# Mutating a nanobody against an Anaerobiospirillum HAD family phosphatase

The target is a HAD family phosphatase from Anaerobiospirillum: MALTLREQIDLYPYVIFDMDGTLLNSEIWHHEAWNQMLTEFGMPRLSTAQLYSFGGLPTPEISRRICELNHVQADINAMSKRKTELYTTKYMFNPEPFPEICNLLKELSASGKRIAIATSSHKKESEYLLGKHGILPYVHALITGEQVQRGKPNPDIYLLAAQKLGTPAEQCLVFEDTVVGMAGVKNAHMAAVKVFDGHYDCDHVIPFEEDWSPSQA

The starting nanobody, numbered sequentially along its chain: EVQLVESGGGTVQPGGSLRLSCEVSGTNFRILVAGWDRQAPGKQRELVATIFRRGRTIYADSVKGRFAISRDKDKNTVYLEMNNLKPEDTAVYYCDVAWIERSGLRVDVSWGQGTQVTVSS

Here is the predicted structure of the unmutated complex.
Amino acid sequence: MALTLREQIDLYPYVIFDMDGTLLNSEIWHHEAWNQMLTEFGMPRLSTAQLYSFGGLPTPEISRRICELNHVQADINAMSKRKTELYTTKYMFNPEPFPEICNLLKELSASGKRIAIATSSHKKESEYLLGKHGILPYVHALITGEQVQRGKPNPDIYLLAAQKLGTPAEQCLVFEDTVVGMAGVKNAHMAAVKVFDGHYDCDHVIPFEEDWSPSQA
Amino acid sequence: EVQLVESGGGTVQPGGSLRLSCEVSGTNFRILVAGWDRQAPGKQRELVATIFRRGRTIYADSVKGRFAISRDKDKNTVYLEMNNLKPEDTAVYYCDVAWIERSGLRVDVSWGQGTQVTVSS
């Protein structure tokens, strides 16, 4: 009687995907860059749980929280700059697609849906990776971090994606993997599918009308 | 906030087995990611095993096939089964969890004080 998750997804004519952690397995490489920077600064490496707790946060905020965890006052800007340098020079091209979610994107686009990607990452990196892995031809709009003043959990990036797709928010379905990102979706008044580690992490679509908590998704 | 109680460490001979436990308690929380790290004398802390909310696991290459991480969702307990132990597995083992309160947006981390595992001939 009840629709399957896929049947629920198929009801939406406009679909927005987060990139990092949703379409691309970039998290493990960000973790390597963080831990290499920490070693250089004489700080302990972080556990997987500690690094996961930073999902969706901007780089300077992560650096600040690391200083809090270690009870030190270090140069937040230097830490952030060095992590970014390590990522961009050593790891930025390593991410591979999550097959399940990327295949879904392609199927939805081929069925006539309009697709956007909304990412906190920069334009050059995003275009390169999405182009390299054959995703970009299926995408109607790419919204990158430098196009908005406020990042997640603010709705700005999702509202801009909807604008570029030419749709009201309530006709959009967003795929997101982080608590912070899901909060952005809720704040945009859009429907959501929670994903995690390249797979669906939910049994149903969360419609925009539902009163739900990003921490519970 | 949450609290962790670790147990199961000890001394065993090479080839032996141990089961570490990490009991997580608190109110109105959900564990998102849990794991075990270890630190041998004079070495940096290293990843041993991670378990994600929906059951996916990650292992360090040095322990694959010998160690198994699991969790009992009903008891909020994370286990590390360690088999075929070797002298190089000697270390302090730390449990940590990423968790979130029901109404919060912040993912927090709690960790234990560690439990000693010694593998000696």

All structures and effects on binding described here are computed, not measured.

## Step 1

What does I100M do in CDR3, where Ile100 rests against the target's Val179 and Ser215?

It is predicted to strengthen binding and enters the parent sequence. Met100 keeps Val179 and trades Ser215 for the target's Trp212 and Pro214. A longer, more flexible side chain probably reaches these nonpolar rings more easily.

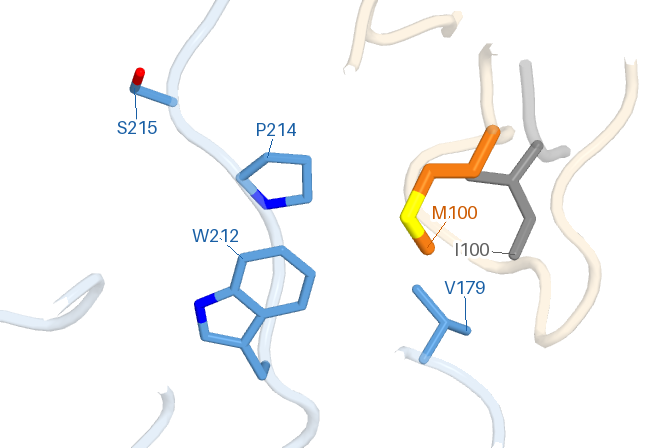
I100M, with the old side chain gray, the new one orange, and target Val179, Trp212, Pro214 and Ser215 blue. Only one of the repeated predictions is pictured each time, with dashes for its possible hydrogen bonds; the text goes by what most predictions agree on, which may be fewer bonds.

## Step 2

In CDR2, Phe52 touches the target's Tyr52, Phe196 and Asp197, while Ile58 has no stable partner. How do F52Y and I58F fare together?

The pair comes out ahead in the prediction, and both are kept. The binder's Tyr52 lies against target Phe196, Phe58 grazes target Ile28, and binder Leu32 gains contact with target Tyr52. A ring at position 58 may cover more nonpolar surface, but this step cannot separate the mutations.

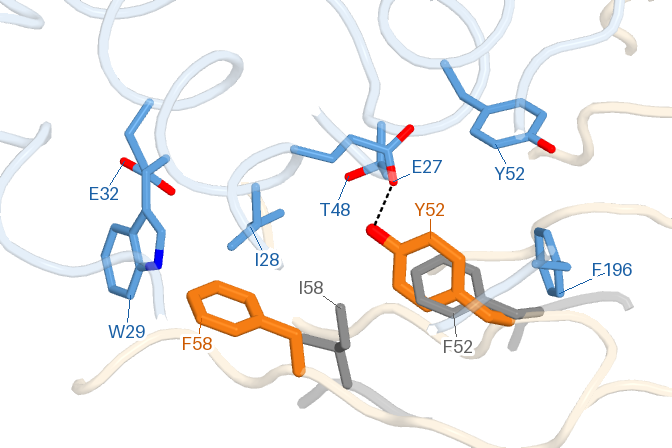
F52Y and I58F among target residues including Glu27, Ile28, Trp29, Tyr52 and Phe196.

## Step 3

What about V33M, R54M, L105I and V107I? Val33 in CDR1 touches target Tyr52, and Arg54 in CDR2 forms a salt bridge with target Asp201. In CDR3, Leu105 brushes the target's Val179 and Asp211, and Val107 meets its Ser53 and Val179.

The combination is predicted to weaken binding greatly and is dropped. The nanobody cannot be placed reliably, so its new contacts are unknown. Losing the salt bridge or crowding the valine sites could contribute.

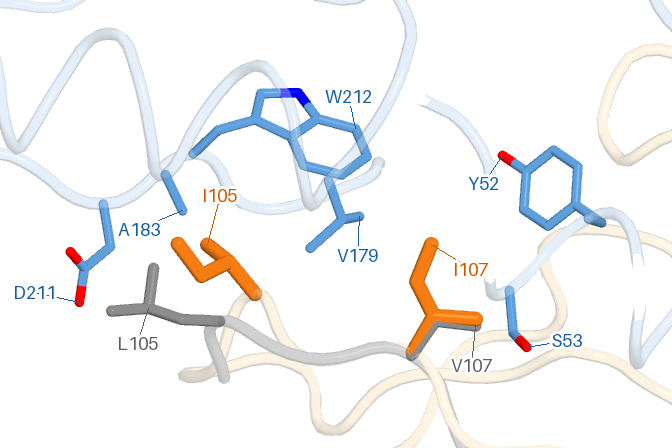
L105I and V107I laid onto the parent's pose, near target Tyr52, Ser53, Val179 and Asp211.

## Step 4

Ala34 in CDR1 makes no lasting contact with the target. What follows from A34S?

It comes out far behind in the prediction, so alanine stays. Ser34 has no steady partner either, while contacts change elsewhere: binder Leu32 leaves target Pro214, and binder Arg30 pairs with target Asp201. The hydroxyl may disturb the nanobody's own packing, though the contacts do not explain so large an effect.

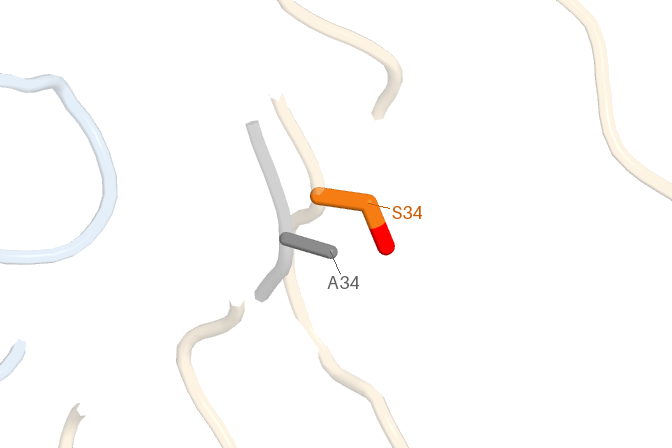
A34S, with no target residue near enough to draw.

## Step 5

How does R54N fare alongside the CDR3 mutations R102A, S103N and V109I? Arg54 pairs with target Asp201, and Arg102's backbone hydrogen-bonds to target Ser213. Ser103 skims target Asp211, and Val109 sits against target Ala49 and Gln50.

These mutations are predicted to weaken binding sharply, and none is kept. No dependable arrangement of the complex emerges. The lost charge at position 54 and the extra bulk at 109 are possible causes, neither tested alone.

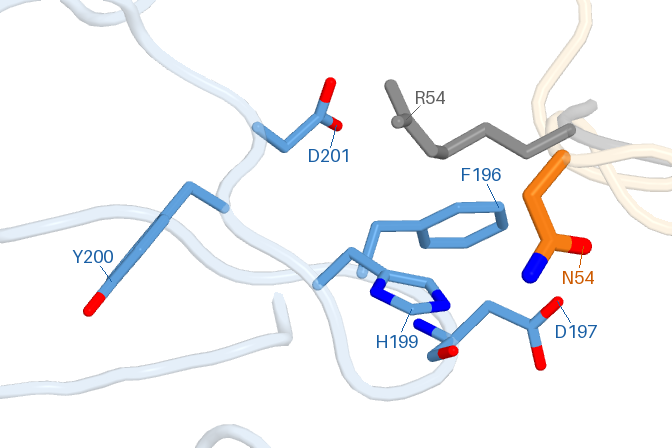
R54N laid onto the parent's pose, beside target Phe196, Asp197, His199 and Asp201.

## Step 6

What happens with V33T alone, where Val33 leans on the target's Tyr52?

The variant falls far behind in the prediction and is discarded. Its placement on the target is uncertain. Threonine is shaped much like valine but swaps a methyl for a hydroxyl, which suggests that this spot needs a nonpolar side chain.

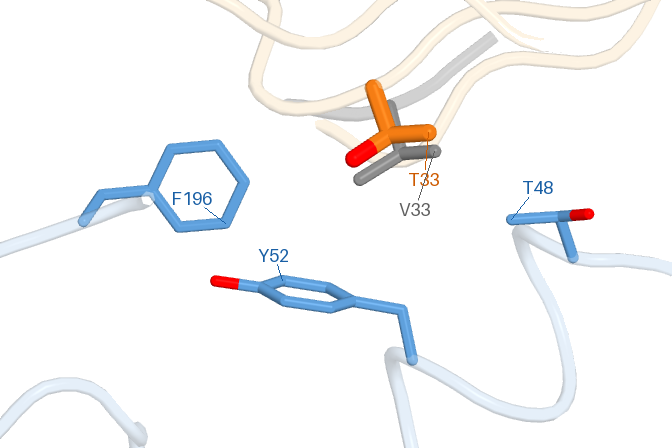
V33T with target Thr48, Tyr52 and Phe196.

## Step 7

What comes of R53W, E101D, L105K and D108S? Arg53 in CDR2 forms a salt bridge with the target's Asp201, touches its Pro214 and hydrogen-bonds to its Ser215. In CDR3, Leu105 lightly contacts target Val179 and Asp211, while Glu101 and Asp108 lack steady partners.

The set is predicted to strengthen binding, and all four join the parent sequence. Lys105 forms a salt bridge with target Asp211. Trp53 only grazes target Phe196, Asp101 brushes target Pro214, and Ser108 remains unengaged. Binder Arg30 takes over target Asp201 from Arg53 and Arg54. The new charge pairs plausibly help, but no single mutation can be credited.

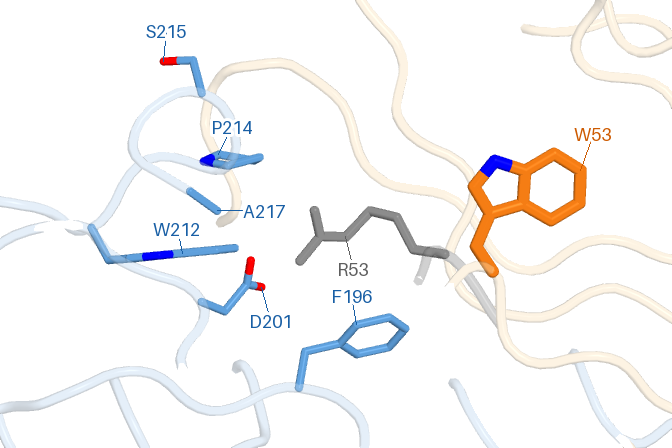
R53W amid target residues including Phe196, Asp201, Pro214 and Ser215.

## Step 8

Arg102 holds target Ser213 through its backbone, and Ser108 has no regular contact. What do R102E and S108T do to CDR3?

Predicted binding is about the same, and the parent sequence stands. Glu102 keeps the hydrogen bond, and Thr108 finds no partner. The charge reversal is probably tolerated because that bond does not use the side chain.

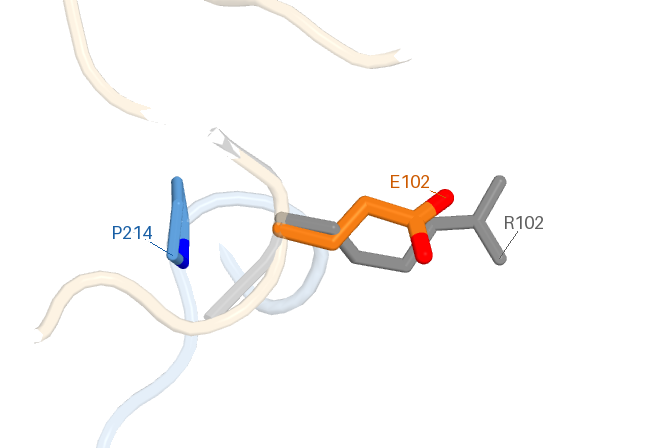
R102E beside target Pro214.

## Step 9

How does CDR1 take L32F, where Leu32 lies against the target's Tyr52 and Phe196?

The mutation comes out far behind in the prediction and is dropped. Phe32 keeps only Phe196, and the nanobody shifts. New polar contacts form, but the binder's Tyr52 loses its hold on target Glu27 and Tyr52. The rigid ring may be too bulky for the space leucine fills.

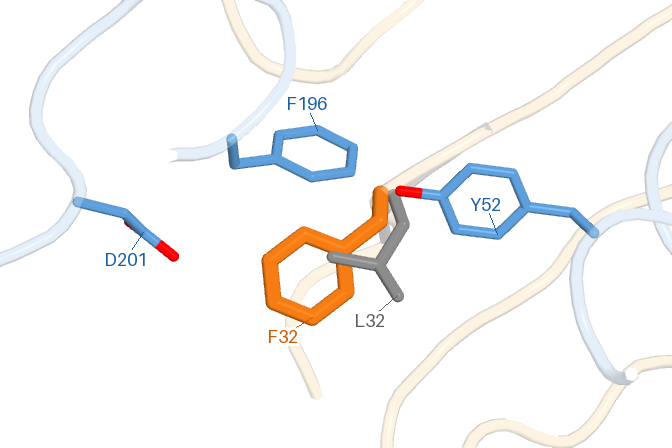
L32F with target Tyr52, Phe196 and Asp201.

## Step 10

In CDR3, Ala98 touches target Ala49, and Val109 touches target Ala49 and Gln50. What is the effect of A98P with V109I?

Together they are predicted to weaken binding severely, so neither is carried forward. No trustworthy model of the complex results. Proline may distort the backbone at the base of the loop, or isoleucine may crowd the target helix.

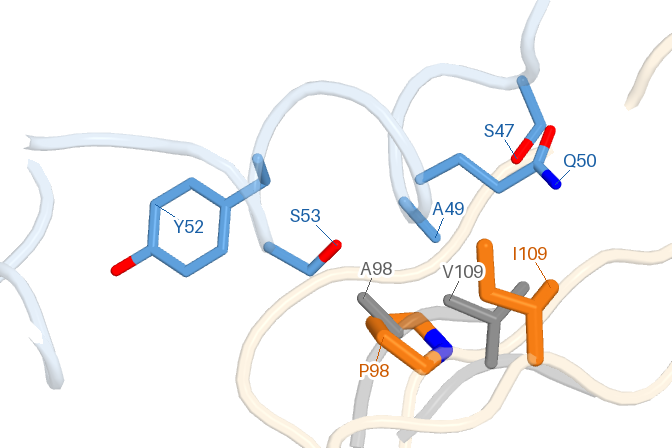
A98P and V109I near target Ser47, Ala49, Gln50, Tyr52 and Ser53.

## Step 11

What if L32I, F58K, S103N and K105S arrive together? Leu32 contacts target Tyr52 and Phe196, and Phe58 now rests on target Ile28 and Trp29. Ser103 skims target Trp212 and Pro214, and Lys105 pairs with target Asp211.

In the prediction this variant lands far behind the parent sequence, which is retained. The nanobody moves: Ile32 keeps only Phe196, Lys58 just reaches Ile28, Asn103 disengages, and Ser105 makes glancing contacts in place of the salt bridge. Losing both nonpolar packing and a charge pair is a likely explanation, with each mutation's share unknown.

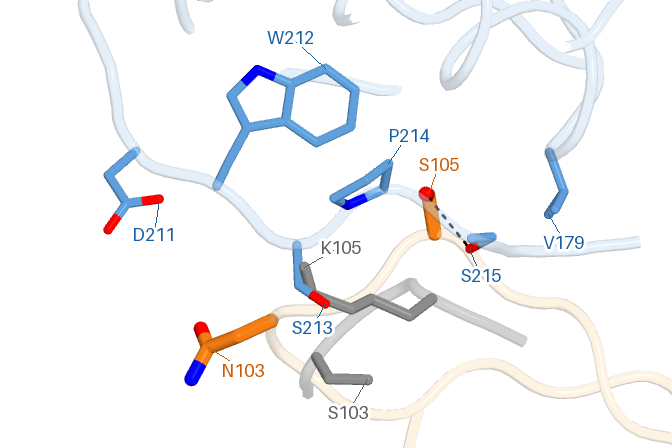
K105S and S103N among target residues including Val179, Asp211, Trp212 and Pro214.

## Step 12

Arg30 in CDR1 pairs with the target's Asp201, touches its Pro214 and sits near its similarly charged Lys194. Arg54 lies along target Phe196 and His199. Where do R30Q and R54Y lead?

They are predicted to weaken binding greatly and are set aside. The variant has no reliable position on the target. With Arg53 already gone, these mutations remove the remaining arginines that have paired with target Asp201, which may account for the result.

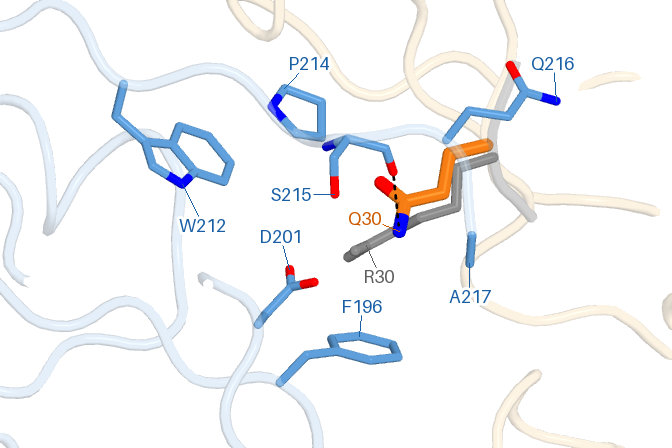
R30Q with target residues including Phe196, Asp201 and Pro214.

## Step 13

What does R106G do in CDR3, where Arg106 brushes target Val179?

It comes out about level in the prediction and is not adopted. Gly106 makes similarly faint contact with Val179, suggesting that the arginine side chain adds little.

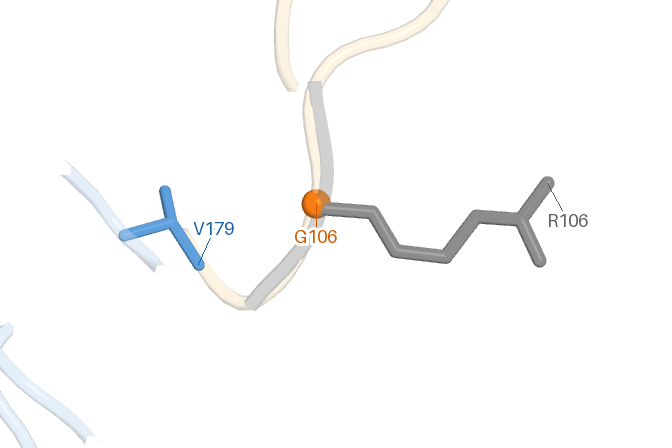
R106G beside target Val179.

## Step 14

The binder's Tyr52 hydrogen-bonds to target Glu27 and touches target Tyr52, Phe196 and Asp197. How does the reversion Y52F fare?

Predicted binding hardly changes, and tyrosine stays. Phe52 gives up the hydrogen bond but keeps the other contacts and rests against target Glu27 and Ile28. Binder Arg56 also forms a salt bridge with Glu27. The ring therefore seems to matter more than its hydroxyl.

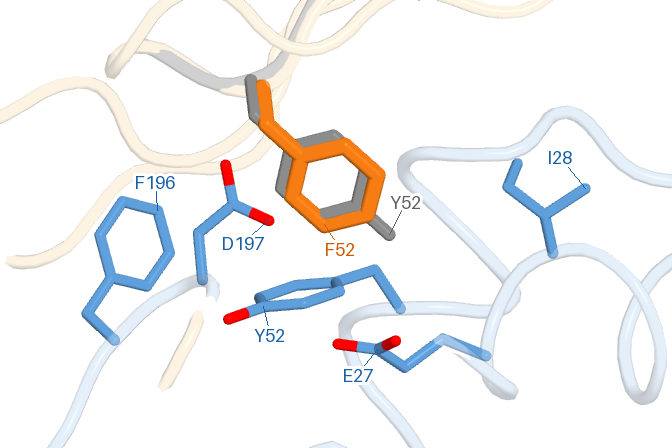
Y52F with target Glu27, Ile28, Tyr52, Phe196 and Asp197.

## Step 15

Arg56 in CDR2 hydrogen-bonds to target Asn25 and lies against target Asp197 in a salt bridge. What does R56P bring?

It is predicted to weaken binding sharply and is discarded. The complex cannot be modelled with confidence. Proline can make neither polar interaction and may also bend the loop, so both chemistry and backbone shape could be responsible.

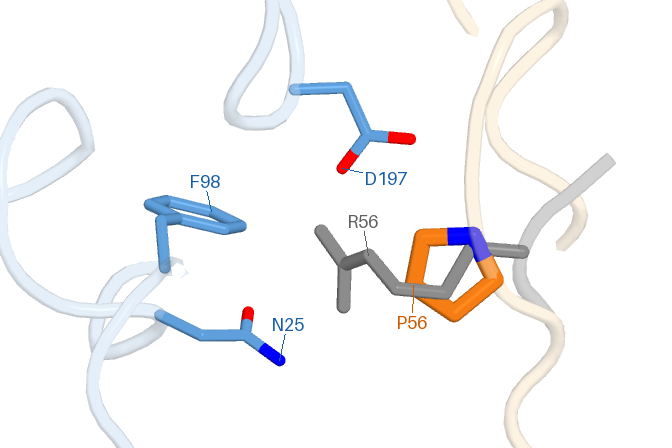
R56P laid onto the parent's pose, with target Asn25, Phe98 and Asp197.

## What does this target want from a binder?

The best design comes from step 7 and is far ahead of the start in the prediction. It carries F52Y, R53W, I58F, I100M, E101D, L105K and D108S.

Its sequence is: EVQLVESGGGTVQPGGSLRLSCEVSGTNFRILVAGWDRQAPGKQRELVATIYWRGRTFYADSVKGRFAISRDKDKNTVYLEMNNLKPEDTAVYYCDVAWMDRSGKRVSVSWGQGTQVTVSS

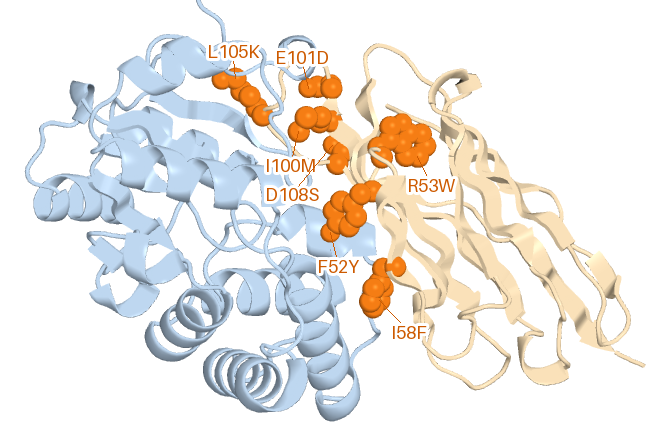
The final complex, with the target pale blue, the binder pale orange and side chains that differ from the start as orange spheres.

The predictions favor nonpolar side chains of well-matched size. Leu32, Val33 and an aromatic ring at binder position 52 cover the patch formed by target Tyr52 and Phe196. Phe58 meets target Ile28 and Trp29, flexible Met100 reaches target Trp212 and Pro214, and compact Ala98 and Val109 sit against target Ala49.

They also favor positive charges facing the target's aspartates: Arg30 at Asp201, Arg56 at Asp197 and Lys105 at Asp211, although positions 30 and 105 were only changed alongside others. The side chains at binder positions 102, 106 and 108 appear more negotiable.

The predictions argue against a bulky ring at binder position 32, a hydroxyl at 33 or 34, and proline at 56. Less certainly, they disfavor proline at 98 and leaving target Asp201 without a positive partner.